A nanobody against a Chloroflexota adhesin

A glutamine stood out on one strand of the target, an adhesin from Chloroflexota. Beside a patch of leucines and isoleucines, it offered the starting nanobody (VHH) both a packing surface and a hydrogen bond. All structures described here were computed, and the effects on binding were estimated from them without experimental testing.

Target sequence: MIKVTERAREELKKILSDNTDNPEESLRLAATAQGQLGLAIDVELPGDQVVEHEGSKVLLVQEELAVMLLGITLDVEDAPEGPRLIIISEP

Starting nanobody sequence: QVQLQESGGGLVQPGGSLRLSCAASGDVSSILIVGWYRQSPGKQRELVATISIFGLVYHVYSVKGRFTISRENAKNAWYLQMNSLKPEDTGVYYCHAALRGGRDSWGQGTQVTVSS

Residues are numbered sequentially along each chain, not by an antibody scheme. The glutamine, target Gln36, lay against binder Ile33 and Thr50 and formed a hydrogen bond with binder Tyr37, while the nanobody's CDR2 covered the hydrophobic patch. Each trial made one replacement in the parent, the best design up to that point.

In the first trial, it would seem that changing binder Phe54 to Leu left predicted affinity much lower. The aromatic ring in CDR2 had reached target Ile15 and Asn19 on a helix as well as Leu39, Ala40 and Ile41 on a strand. Leucine kept only Leu39 and Ala40, and was probably too small to bridge the two elements. A new contact between binder Ile33 and target Gly38 did not compensate.

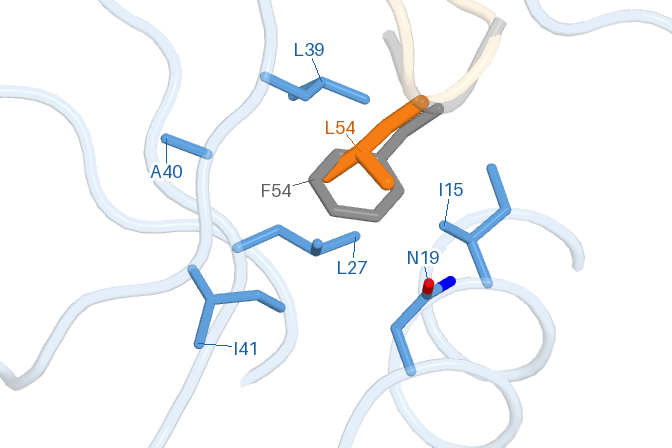
Phe54 to Leu, with the old side chain in gray, the new one in orange, and target Ile15, Asn19, Leu27, Leu39, Ala40 and Ile41 in blue. Each close-up shows one of several predicted models, with close polar atoms joined by dashes; the text goes by what most predictions agree on, which may be fewer bonds.

The Ile53 to Val variant was predicted to bind the target about as well as the parent. Either side chain at this CDR2 position only grazed target Leu39, so shortening it apparently cost little. The replacement was not kept.

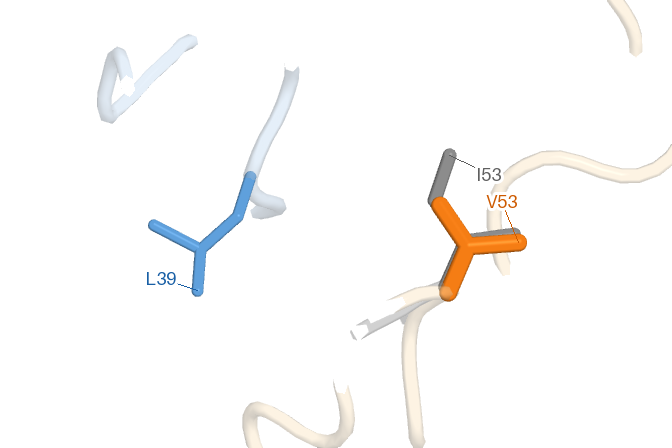
Ile53 to Val, beside target Leu39.

After Ile53 to Thr, the modelled interface was plausibly far less stable. Isoleucine's marginal contact with target Leu39 hardly explained this, and the variant could not be placed reliably on the target. Since threonine is close in shape to the tolerated valine, its hydroxyl was the likely cause, perhaps by disturbing the loop itself.

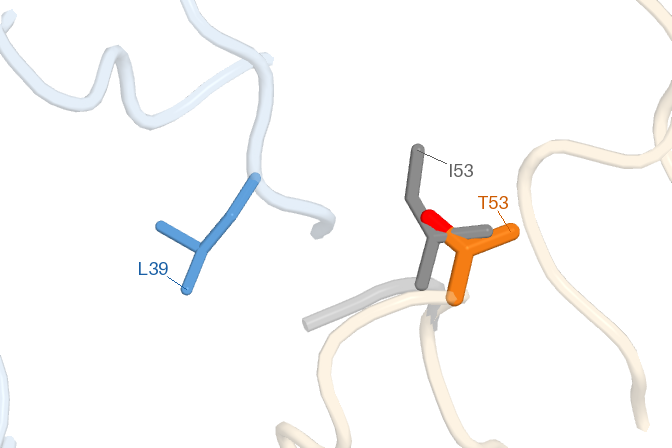
Ile53 to Thr, overlaid on the parent's pose near target Leu39.

Changing Phe54 to Ile greatly weakened predicted binding. The ring's contacts across the target's helix and strand gave way to an uncertain placement of the whole binder. Together with the leucine result, this suggested that hydrophobicity alone was insufficient and that the length and flat face of phenylalanine mattered.

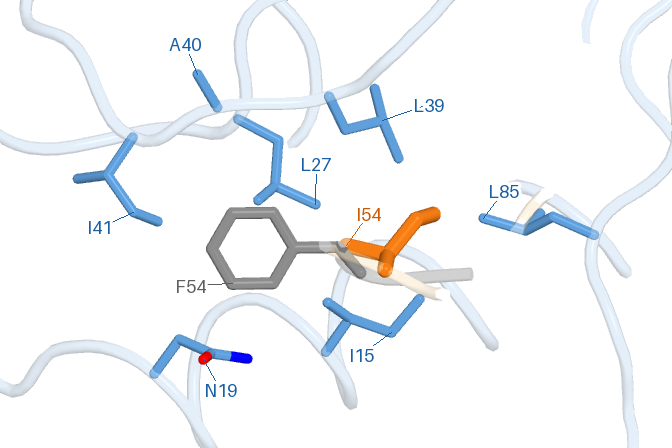
Phe54 to Ile, among target Ile15, Asn19, Leu39, Ala40 and Ile41.

Replacing Tyr58 with Ser seemed to leave computed affinity much lower. The CDR2 tyrosine had rested on target Ile87, and no dependable complex emerged for the variant. A short, polar serine would presumably leave that nonpolar side chain uncovered.

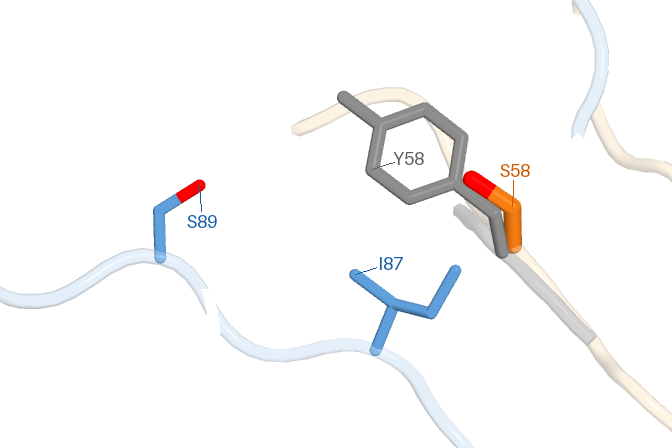
Tyr58 to Ser, with target Ile87 and Ser89.

The Ala98 to Tyr variant was expected to bind the target far worse. Alanine, in CDR3, had just brushed target Thr32 and Gln36. There may have been no room for a phenol ring in that gap, although the variant's model was too uncertain to establish a clash.

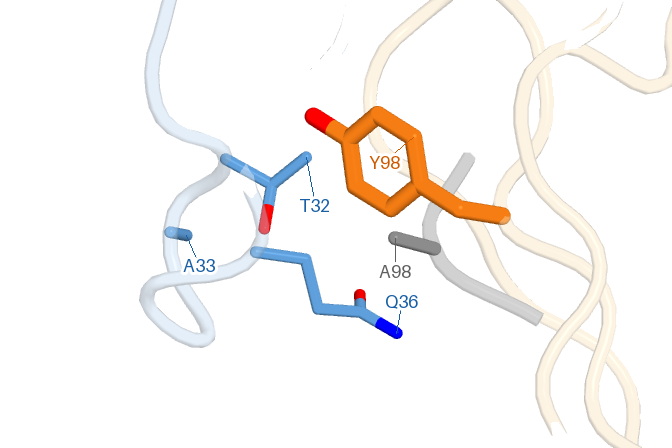
Ala98 to Tyr, near target Thr32, Ala33 and Gln36.

With Gly55 to Thr, the predicted interface was plausibly much less stable. This CDR2 glycine had made only glancing contact with target Leu85, and the variant had no well-defined position on the target. Glycine permits close approaches and backbone turns that a branched residue resists, and either property could have mattered.

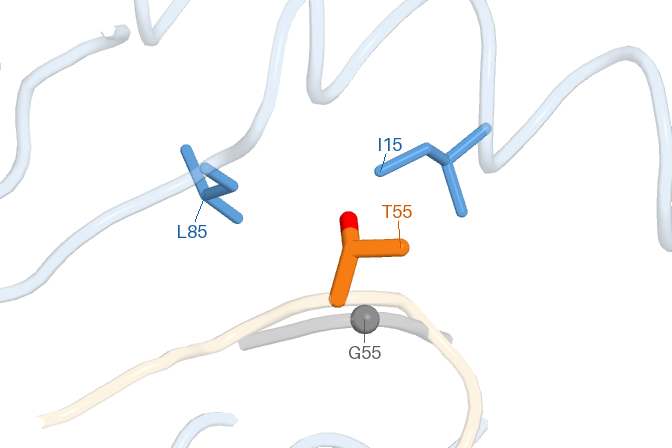
Gly55 to Thr, laid onto the parent's pose with target Ile15 and Leu85.

Changing Tyr58 to Trp improved predicted binding. Tryptophan lay against target Ile87 as tyrosine had, with no new partner. Its broader ring probably covered that side chain more fully, a reading consistent with the loss seen for serine. This variant became the parent.

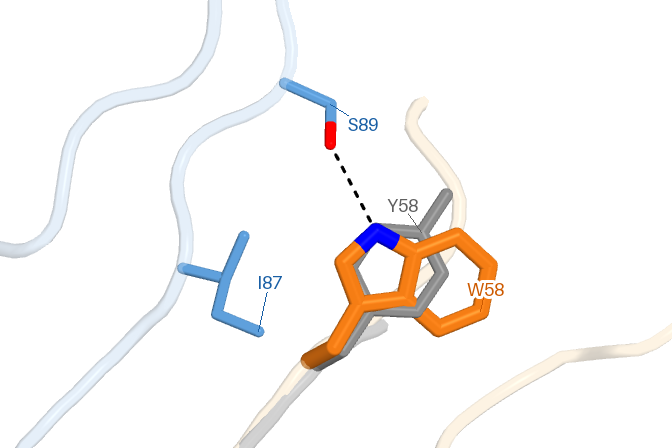
Tyr58 to Trp, with target Ile87 and Ser89.

It would seem that Leu56 to Asn left modelled affinity far below that of the new parent. The CDR2 leucine had nestled among target Leu37, Gly38, Leu39, Leu85 and Ile87, whereas the variant gave no trustworthy arrangement. Asparagine is similar in size, so the likely penalty was burying a polar amide among nonpolar side chains.

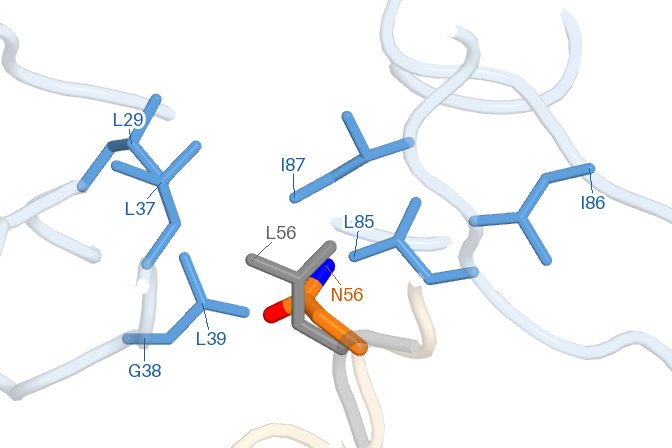
Leu56 to Asn, overlaid on the parent's pose among target Leu37, Gly38, Leu39, Leu85 and Ile87.

The Ile33 to His variant was computed to bind the target much worse. Isoleucine, in CDR1, had leaned on target Gln36, and the contacts of histidine could not be assigned with confidence. A wider, more polar ring may have fitted poorly against the target strand.

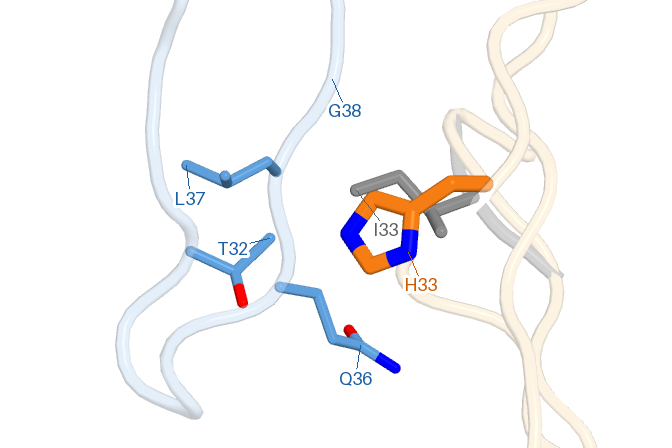
Ile33 to His, laid onto the parent's pose near target Thr32, Gln36, Leu37 and Gly38.

The modelled interface after Leu56 to Phe was plausibly far less stable. Leucine had fitted between the target strands bearing Leu39 and Leu85, but phenylalanine yielded no convincing complex. Because this replacement preserved hydrophobicity, the pocket appeared to select for size and shape as well.

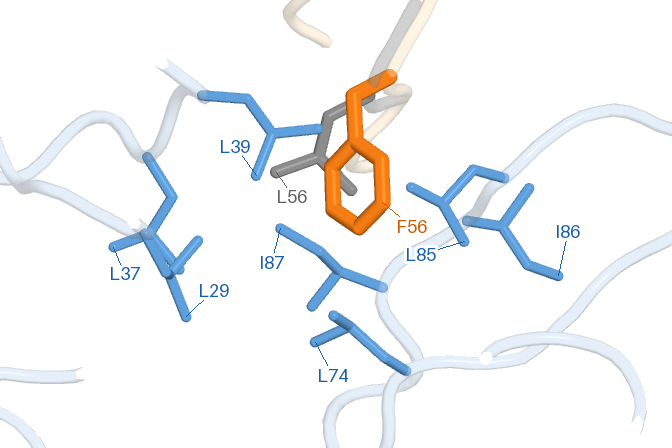
Leu56 to Phe, overlaid on the parent's pose among target Leu29, Leu37, Leu39, Leu74, Leu85 and Ile87.

Replacing Val57 with Ile improved computed binding. The CDR2 valine had lain against target Arg84, with its backbone hydrogen-bonded to the backbones of target Leu85 and Ile87, as in paired strands. Isoleucine preserved all of this and also reached target Ile86. The added nonpolar contact probably accounted for the gain, and Ile57 joined Trp58 in the parent.

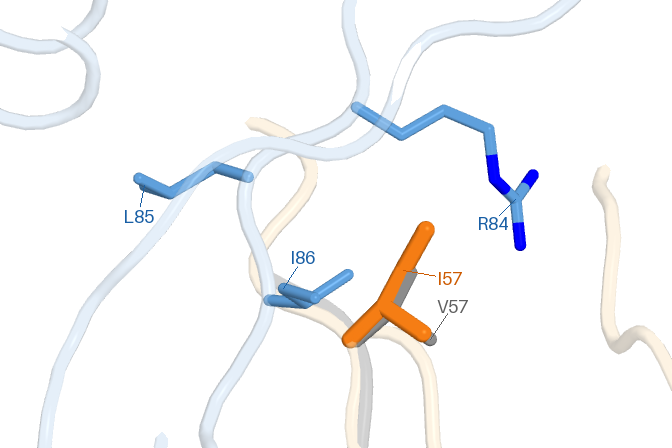
Val57 to Ile, alongside target Arg84, Leu85 and Ile86.

Changing Ile33 to Val appeared to leave predicted affinity higher. In this parent, isoleucine touched target Thr32 as well as Gln36, and valine retained both. New contacts formed elsewhere: binder Ser52 with target Gly38, binder His96 with target Gln34, and binder Ala98 with target Thr32. The smaller side chain may have let the surfaces settle closer, which would also fit the loss with the larger histidine. Val33 was carried forward.

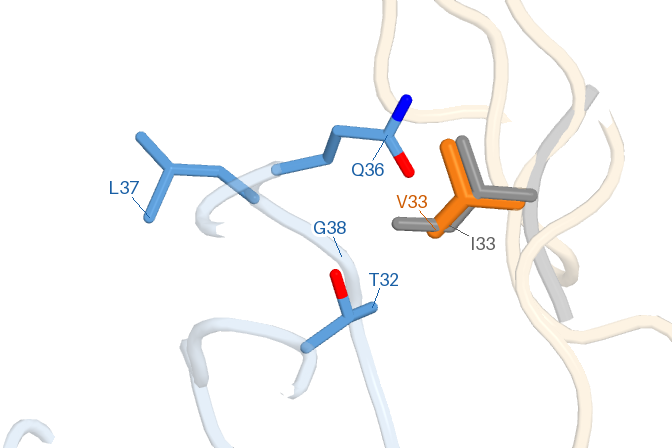
Ile33 to Val, near target Thr32, Gln36, Leu37 and Gly38.

The Ser52 to Trp variant was predicted to bind the target far worse. The CDR2 serine had sat directly against target Gly38, and the variant's placement was unresolved. Contact with a glycine means a close approach to the backbone, which probably left no space for an indole.

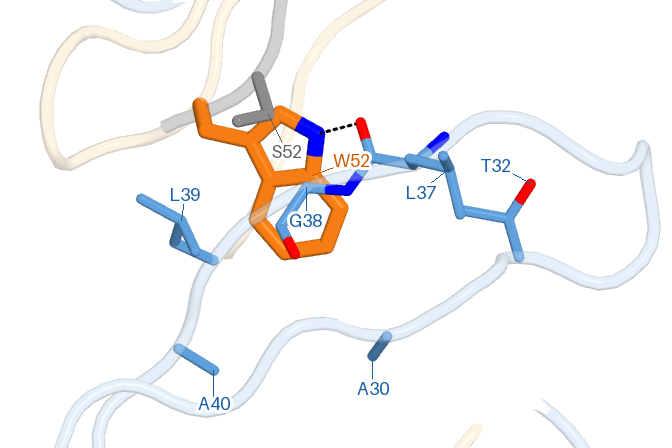
Ser52 to Trp, with target Thr32, Leu37, Gly38, Leu39 and Ala40.

After Ile53 to Leu, the computed interface was plausibly as stable as before. Leucine, like isoleucine, merely skimmed target Leu39. Taken with valine and threonine, it suggested that this position needed nonpolar character more than a particular shape. The parent was retained.

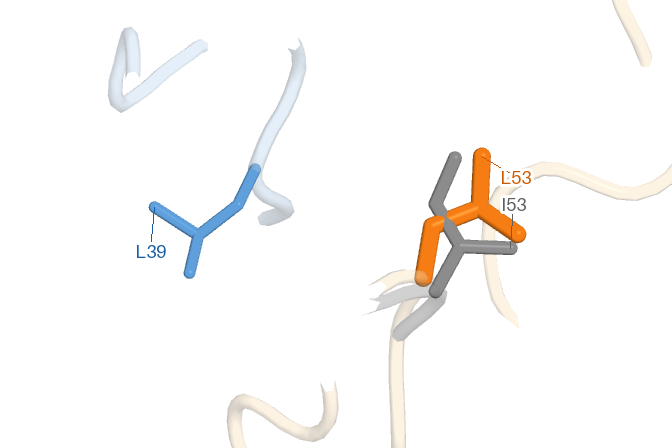
Ile53 to Leu, beside target Leu39.

Changing Arg103 to His had no appreciable effect on predicted binding. Both residues at this CDR3 position scarcely met target Gln34, so the long, charged arginine apparently contributed little to recognition. The replacement was not adopted.

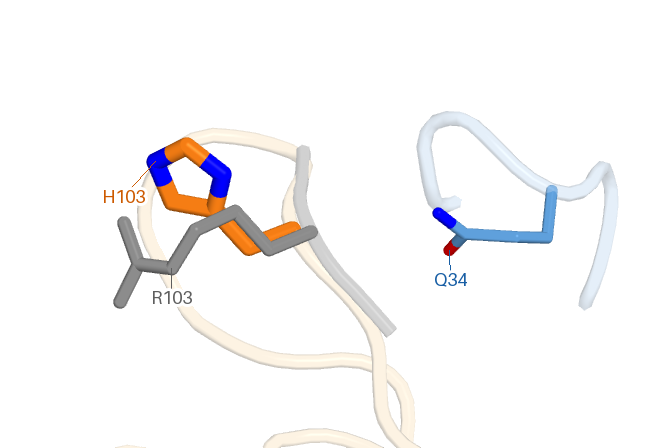
Arg103 to His, beside target Gln34.

The best design overall combined Ile33 to Val, Val57 to Ile and Tyr58 to Trp. It was predicted to bind far better than the starting nanobody, and its interface was modelled with confidence.

Final nanobody sequence: QVQLQESGGGLVQPGGSLRLSCAASGDVSSILVVGWYRQSPGKQRELVATISIFGLIWHVYSVKGRFTISRENAKNAWYLQMNSLKPEDTGVYYCHAALRGGRDSWGQGTQVTVSS

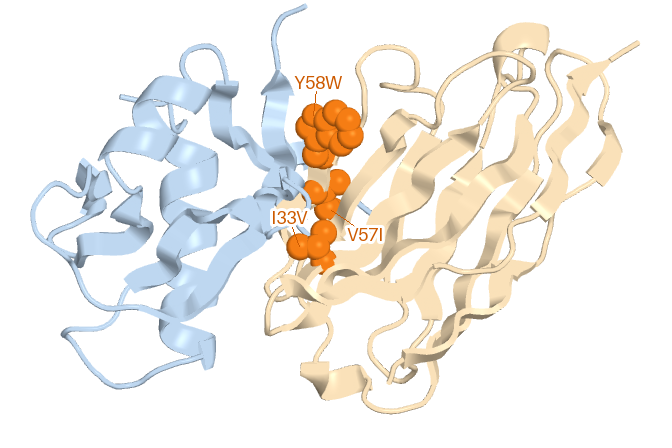
The whole final complex, with the target in pale blue, the binder in pale orange, and the changed side chains Val33, Ile57 and Trp58 as orange spheres.

Against this target, the predictions favored a binder whose CDR2 paired with the strand running from target Arg84 to Ile87 and covered the adjoining hydrophobic surface. On the binder, that called for an aromatic Phe54 spanning helix and strand, a snug Leu56 between the strands, an Ile57 long enough to reach target Ile86, and a broad Trp58 over target Ile87. Around target Gln36 and Gln34, the models preferred a compact Val33 on the binder. They also showed hydrogen bonds from binder Tyr37 and His96 to Gln36, and from the backbone of binder Gly102 to Gln34, though no trial varied those binder residues.

The predictions disfavored added bulk at binder Ser52, Gly55 and Ala98, histidine at position 33, and phenylalanine at 56. They also went against aliphatic substitutes for Phe54 and small polar residues at 53, 56 and 58. The latitude they allowed lay at the margins of the interface, where binder position 53 accepted valine or leucine and position 103 accepted histidine.